Side-chain replacements in a minibinder against a maple phytocyanin domain

The target was a phytocyanin domain-containing protein from Acer.

Target sequence: MGLKFNKLAFVLVALALLETSTAWTEHVVGDSLGWVVPPGGATPYSYSTWAANYTFNVTDVLVFNFPSGRHDVAEVTKAAFDACNTTSPISRETNSPVNINLNSAGDHYYICTFNNHCARGQKLAINVTSVQSSQFRHQHCL

Starting binder sequence: MKVLKKIINRSKEDDAVWVFEFRDDGIYLLYYEGSFEREVKITREDYEEILRGFIKNGYDVEVIDL

Computed backbone of the complex, before any changes:
């Protein structure tokens, strides 16, 4: 019994250490609301409010959940984002769930191209950093 | 689980439906797009702000007392 629990404890610690060595995060866009036209008038549930709660690092993944055939995810320029211009996206994905790898630092902009969804608040702007967010920074204070 | 009241908010621009459910343990916001997709528990303050937004944005609002 004690030997069995000790081995299980080592495995659980080893698995936890392996999990902490993978330094990337999946961000579910909108959390439980997902990727939709925001309810009401896009307040208090806006994608800018959602994004403000997180730090986005290179190698992280955005996950967009939505009903198929009624939404999409288009990466666009800042100008297209501001204007909700749907005509020339950088990329466009239609099959939910959409997973977007964050492969470069800087500003990234996403819209839904259906109908007037972008104008109704179905748009996301994020800033991606090249440094890890750190809960476990090695600093001289350790 | 007892639902005491519903407020149904139907988009005029697509088939999205948002439902406030007033249950024994709080207020829930449900989302339908053809079928049920998800729900989230919300505060009364959020309910009031979201409802004002539905009215301002011309949603068809229906109240059902149960």
């Amino acid at each position: 019994m004690g030997l069995k629990f000790n081995k299980l404890a080592f495995v659980l610690v080893a698995l936890a250490l392996l999990e902490t060595s993978t330094a990337w995060t999946e961000h579910v866009v909108g959390d439980s609301l997902g990727w939709v036209v925001p309810p009401g008038g896009a307040t208090p549930y806006s994608y800018s409010t959602w994004a403000a709660n997180y730090t986005f690092n290179v190698t992280d993944v955005l996950v967009f959940n939505f009903p198929s055939g009624r939404h999409d995810v288009a990466e666009v320029t800042k100008a297209a984002f501001d204007a909700c211009n749907t005509t020339s996206p950088i990329s466009r994905e239609t099959n939910s769930p959409v997973n977007i790898n964050l492969n470069s630092a800087g500003d990234h902009y996403y819209i839904c191209t259906f109908n007037n969804h972008c104008a109704r608040g179905q748009k996301l702007a994020i800033n991606v950093t090249s440094v890890q967010s750190s809960q476990f920074r090695h600093q001289h204070c350790l | 689980m007892k639902v005491l009241k519903k407020i149904i908010n139907r988009s005029k621009e697509d088939d999205a439906v948002w439902v406030f459910e007033f249950r024994d343990d709080g207020i829930y916001l449900l989302y339908y797009e053809g079928s049920f997709e998800r729900e989230v528990k919300i505060t009364r303050e959020d309910y009031e702000e979201i409802l004002r937004g539905f009215i301002k944005n011309g949603y068809d609002v229906e109240v059902i007392d149960l």

All structures and binding outcomes here were computed predictions, and none was measured in an assay.

The first mutant was R38T/E49P. On the binder's fourth strand, R38 lay against target L33 and hydrogen-bonded to its backbone, while E49, in the helix, met target T43 and P44. Predicted binding was severely impaired relative to the starting design. The binder shifted, T38 moved to target R70 and H71, and P49 only grazed target Y45. Proline may have disturbed the helix, although either replacement could have been responsible.

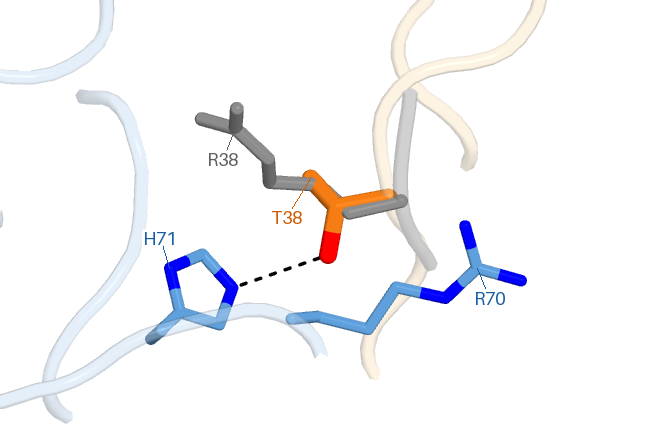
R38T near target R70 and H71, with the old binder laid onto the new pose, the old side chain gray, the new one orange and target residues blue. Only one of the repeated predictions is pictured each time, with dashes for its possible hydrogen bonds; the text counts only contacts that most of the models share.

In E13L/R38K, the binder lost R38 and the loop residue E13, which formed a salt bridge with target R120 and a hydrogen bond with target N116. The predicted outlook was poorer than for the starting design. L13 and K38 still touched target R120 and L33, respectively, but the polar bonds were gone, suggesting that contact alone was insufficient.

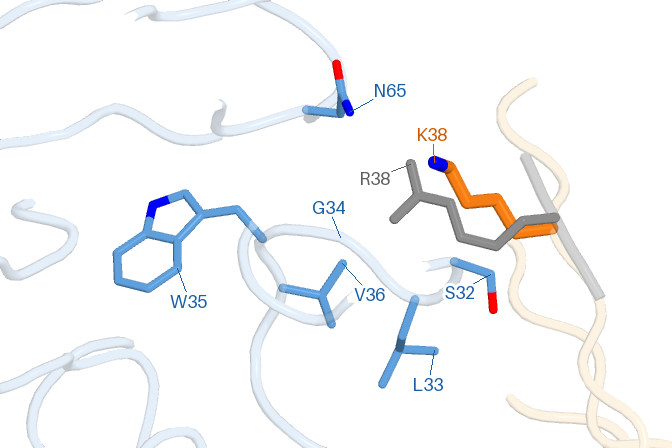
R38K among target S32, L33 and V36.

I50V shortened a binder helix residue that rested on target P39, P44 and Y45. Following this replacement, the complex showed improved predicted binding, and the mutant became the best design so far. Valine kept all three partners, and binder S11 gained a hydrogen bond to target R120. One carbon fewer may have let the helix settle more comfortably against these rings.

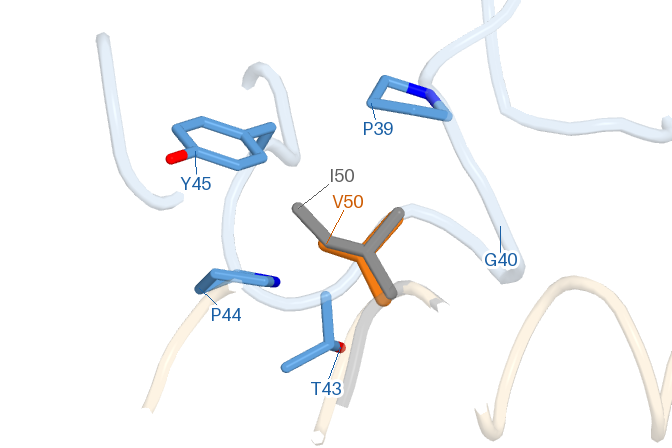
I50V beside target P39, P44 and Y45.

E13Y/V50S replaced both that valine and the binder glutamate next to target N116 and R120. The prediction marked a large regression from the best design so far. Y13 found no lasting partner, and S50 retained only target Y45. Losing the charge and putting a small polar group against a nonpolar patch could each have contributed.

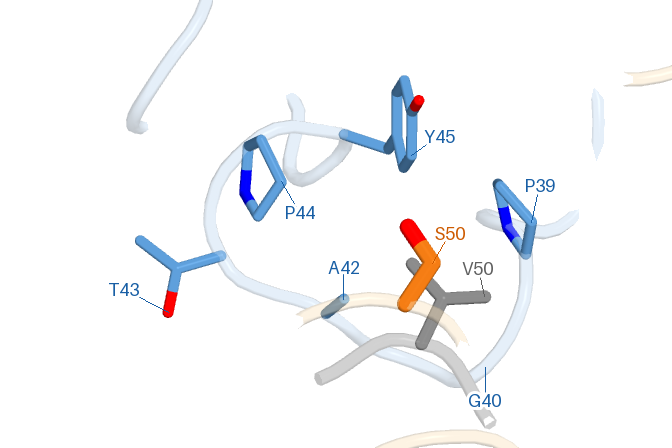
V50S near target P39, P44 and Y45.

Y31F/E33Q altered the binder's third strand, where Y31 touched target V36 and E33 met target P67, R70 and H71. Given this pair, the binder was expected to bind better, and both replacements were carried forward. F31 stayed on target V36, Q33 kept the hydrogen bond to target H71, and binder F36 gained contacts with target N65, F66 and P67. Removing a hydroxyl beside valine may have helped, as may neutralizing position 33, but neither was tested alone.

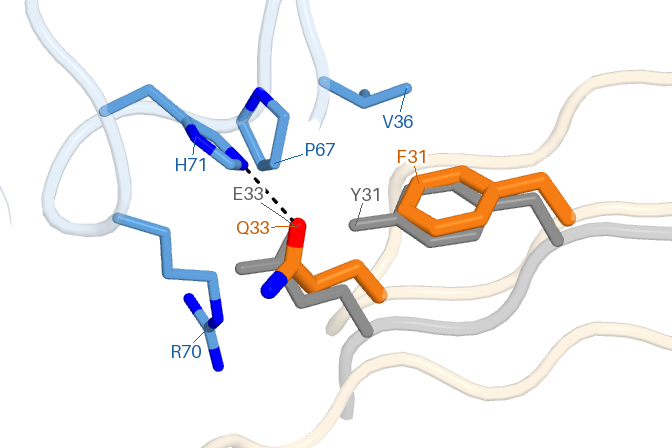
Y31F and E33Q with target V36, P67, R70 and H71.

Q33E/V50I restored two original binder residues. Q33 had contacted target P67, R70 and H71, and V50 now lay on target P39, A42 and Y45. In predicted binding, this mutant fell below the best design so far. Its contacts changed little and offered no clear explanation, although the result agreed with the earlier preference for valine.

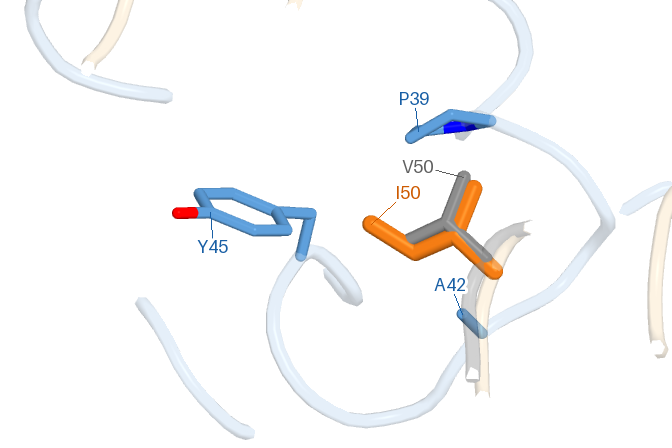
V50I beside target P39, A42 and Y45.

L29Y/F54H changed two binder residues that met target P39, one on the third strand and one in the helix, the latter also touching target G40. The computed outlook was much worse. Y29 additionally reached target Y45, while H54 lost target G40. The proline ring probably suited the original nonpolar pair better than these more polar aromatics.

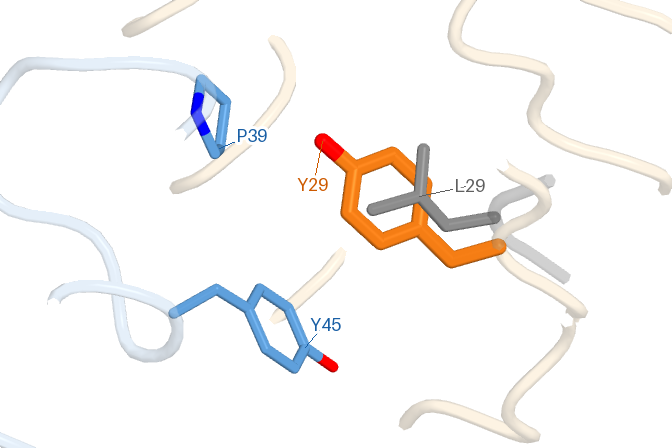
L29Y with target P39 and Y45.

E39Q removed a charge from the binder's fourth strand, at a residue that only brushed target S32. After this replacement, predicted binding was essentially unchanged, and it was not kept. Glutamine was equally peripheral, so the charge apparently mattered little.

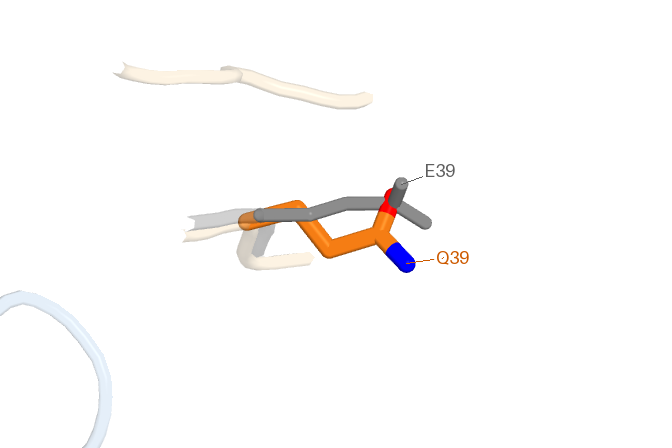
E39Q, with no target residue close enough to be drawn.

T43S/V50A trimmed a binder loop residue with no persistent target contact, along with the valine on target P39, A42 and Y45. The modelled result was a step back from the best design so far. S43 remained out of contact, A50 scarcely reached target P39, and binder L29 lost that proline. Alanine was probably too small for the site, though its effect was not isolated.

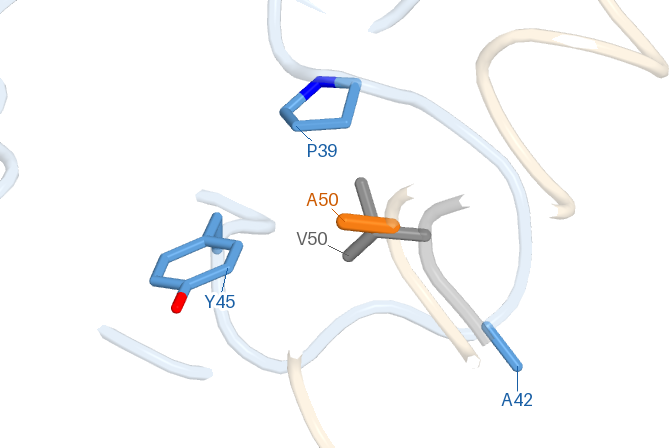
V50A near target P39, A42 and Y45.

D14N replaced a binder loop aspartate that hydrogen-bonded to target H117. With asparagine there, the binder was expected to bind far worse. No reliable bound arrangement emerged, so new contacts could not be assigned. As the two side chains are similar in size, the carboxylate itself seemed important.

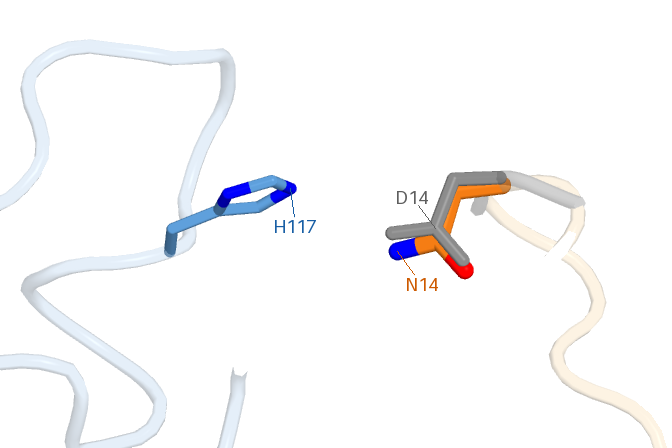
D14N near target H117, with the mutant laid onto the earlier design's pose.

E13R reversed the charge of the binder residue paired with target R120. Binding was predicted to be greatly impaired. Again the binder could not be placed with confidence. Repulsion between the arginines was plausible, and the loss of the acid was shared with the poorer leucine and tyrosine mutants.

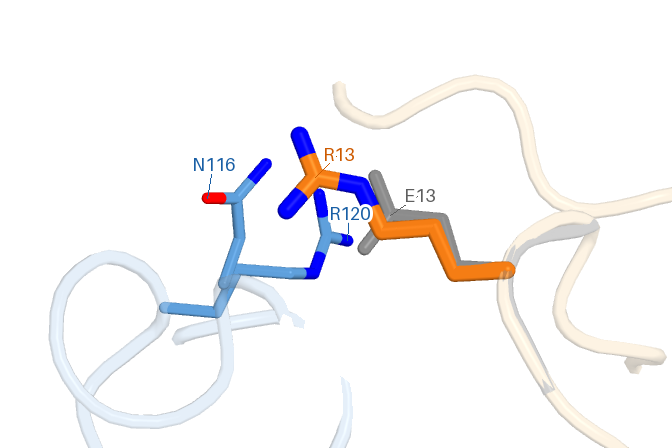
E13R near target N116 and R120, with the mutant laid onto the earlier design's pose.

F36I removed an aromatic ring from the binder's fourth strand, where it covered target N65, F66 and P67. The predicted outlook was far less favorable. Isoleucine kept only target P67, suggesting that this surface needed a broad, flat side chain and that hydrophobicity was not enough.

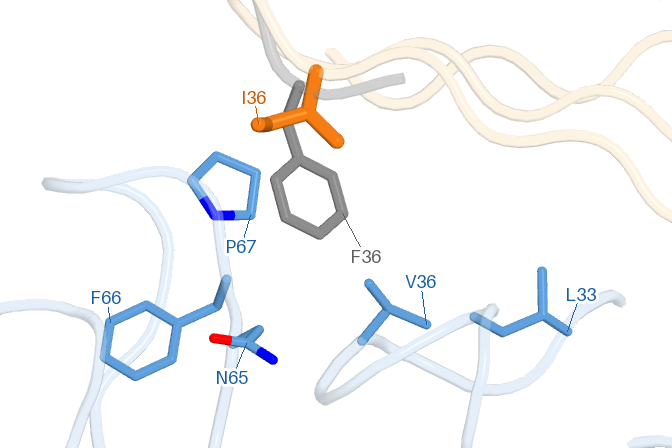
F36I with target N65, F66 and P67.

L4Y/V40L enlarged two binder residues: L4, on the first strand with no stable target contact, and V40, on the fourth strand against target L33. The resulting complex showed better predicted binding and became the best design so far. L40 spanned target L33 and Y45, and binder E49 gained a hydrogen bond to the backbone of target T43. Leucine's longer reach was a plausible cause, but Y4, though still out of contact, could have acted through the fold.

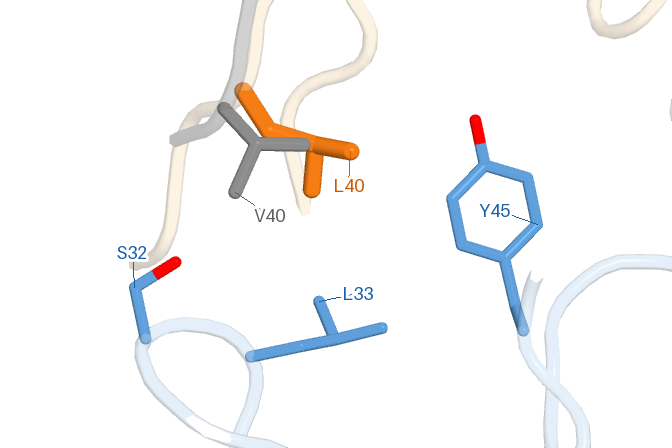
V40L with target S32, L33 and Y45.

I42M changed a binder loop residue that made only glancing contact with target Y45. The prediction was about level with the best design so far, which was retained. Methionine settled against the tyrosine, but binder D46 lost its contact and hydrogen bond there, so gain and loss may have cancelled.

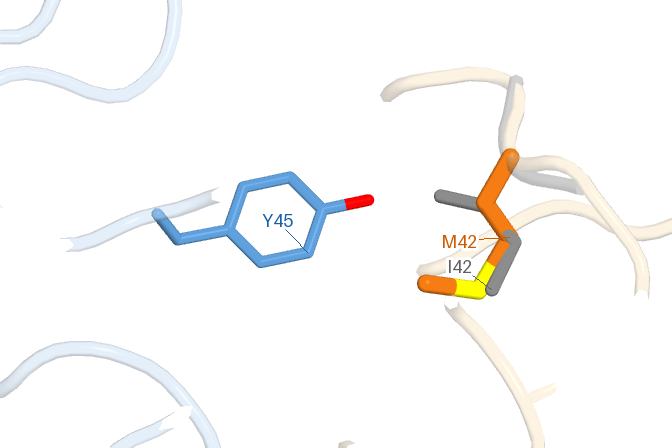
I42M beside target Y45.

E13Y/L29W put large aromatics in place of the binder glutamate bridging to target R120 and the binder leucine on target P39. So altered, the binder was expected to bind much worse. Y13 touched target R120 without a salt bridge, and W29 spread over target L33, P39 and Y45, while binder F54 lost target G40. The missing charge, crowding around the proline, or both probably outweighed the added contact.

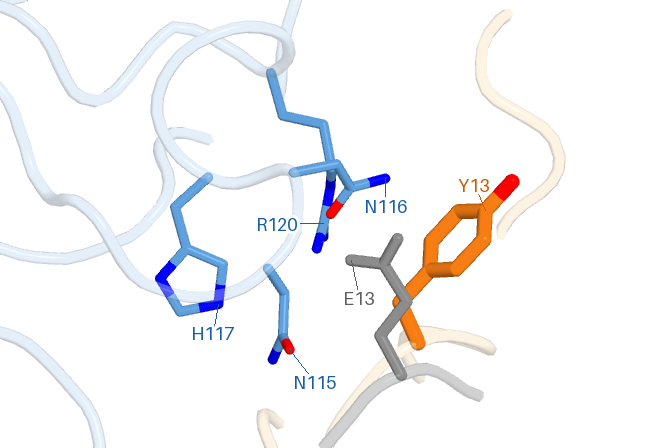
E13Y among target N115, N116, H117 and R120.

V50F placed a ring at the binder helix position facing target P39, A42 and Y45. Its predicted binding was sharply impaired. F50 touched target P39, T43 and Y45, but binder D46 and E49 lost their hydrogen bonds to target Y45 and the T43 backbone. The ring was probably too bulky to let its neighbors sit properly.

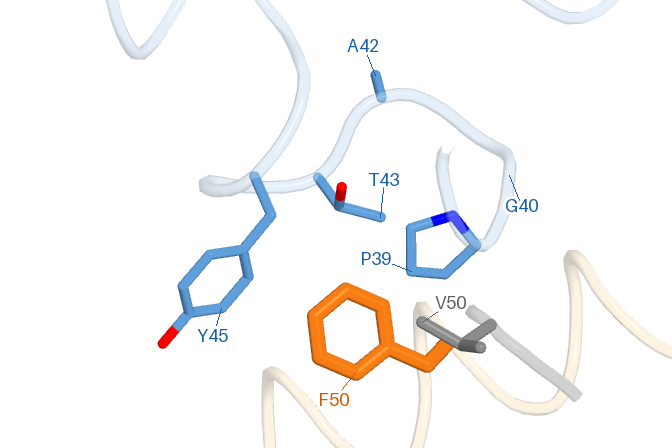
V50F among target P39, A42, T43 and Y45.

The best design overall was L4Y/Y31F/E33Q/V40L/I50V, predicted to bind far better than the starting design, with a confidently modelled interface.

Final binder sequence: MKVYKKIINRSKEDDAVWVFEFRDDGIYLLFYQGSFERELKITREDYEEVLRGFIKNGYDVEVIDL

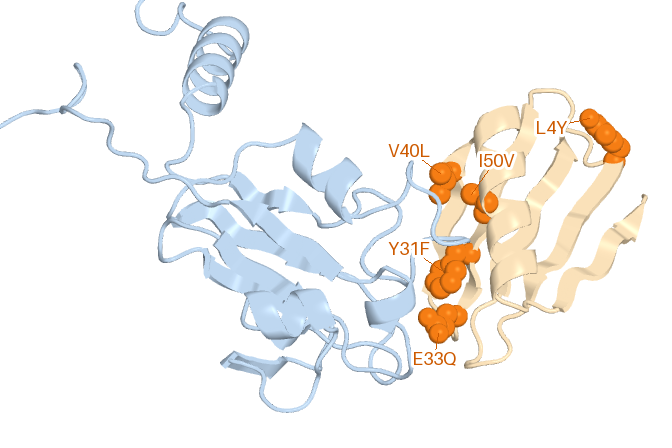
The final complex, with the target pale blue, the binder pale orange and side chains that differ from the start shown as orange spheres.

The predictions favored a closely fitted nonpolar surface over target L33, V36, P39 and Y45, supplied by binder W18, L29, F31, L40, V50 and F54. Size was critical at binder position 50, where valine did best, and an aromatic ring was preferred at position 36 against target N65, F66 and P67. They also favored acids at binder positions 13 and 14, facing target R120 and H117. Binder D15 paired with target R70, though it was never varied, and the best design kept hydrogen bonds from binder Q33, R38, D46 and E49 to target H71, S32, Y45 and T43, respectively.

The changes to avoid, by these predictions, were removing either acid at binder position 13 or 14, losing the ring at 36, and making 50 smaller or larger than valine. Large aromatics at 29, histidine at 54, proline at 49 and replacements of R38 were also suspect, although each appeared only in double mutants.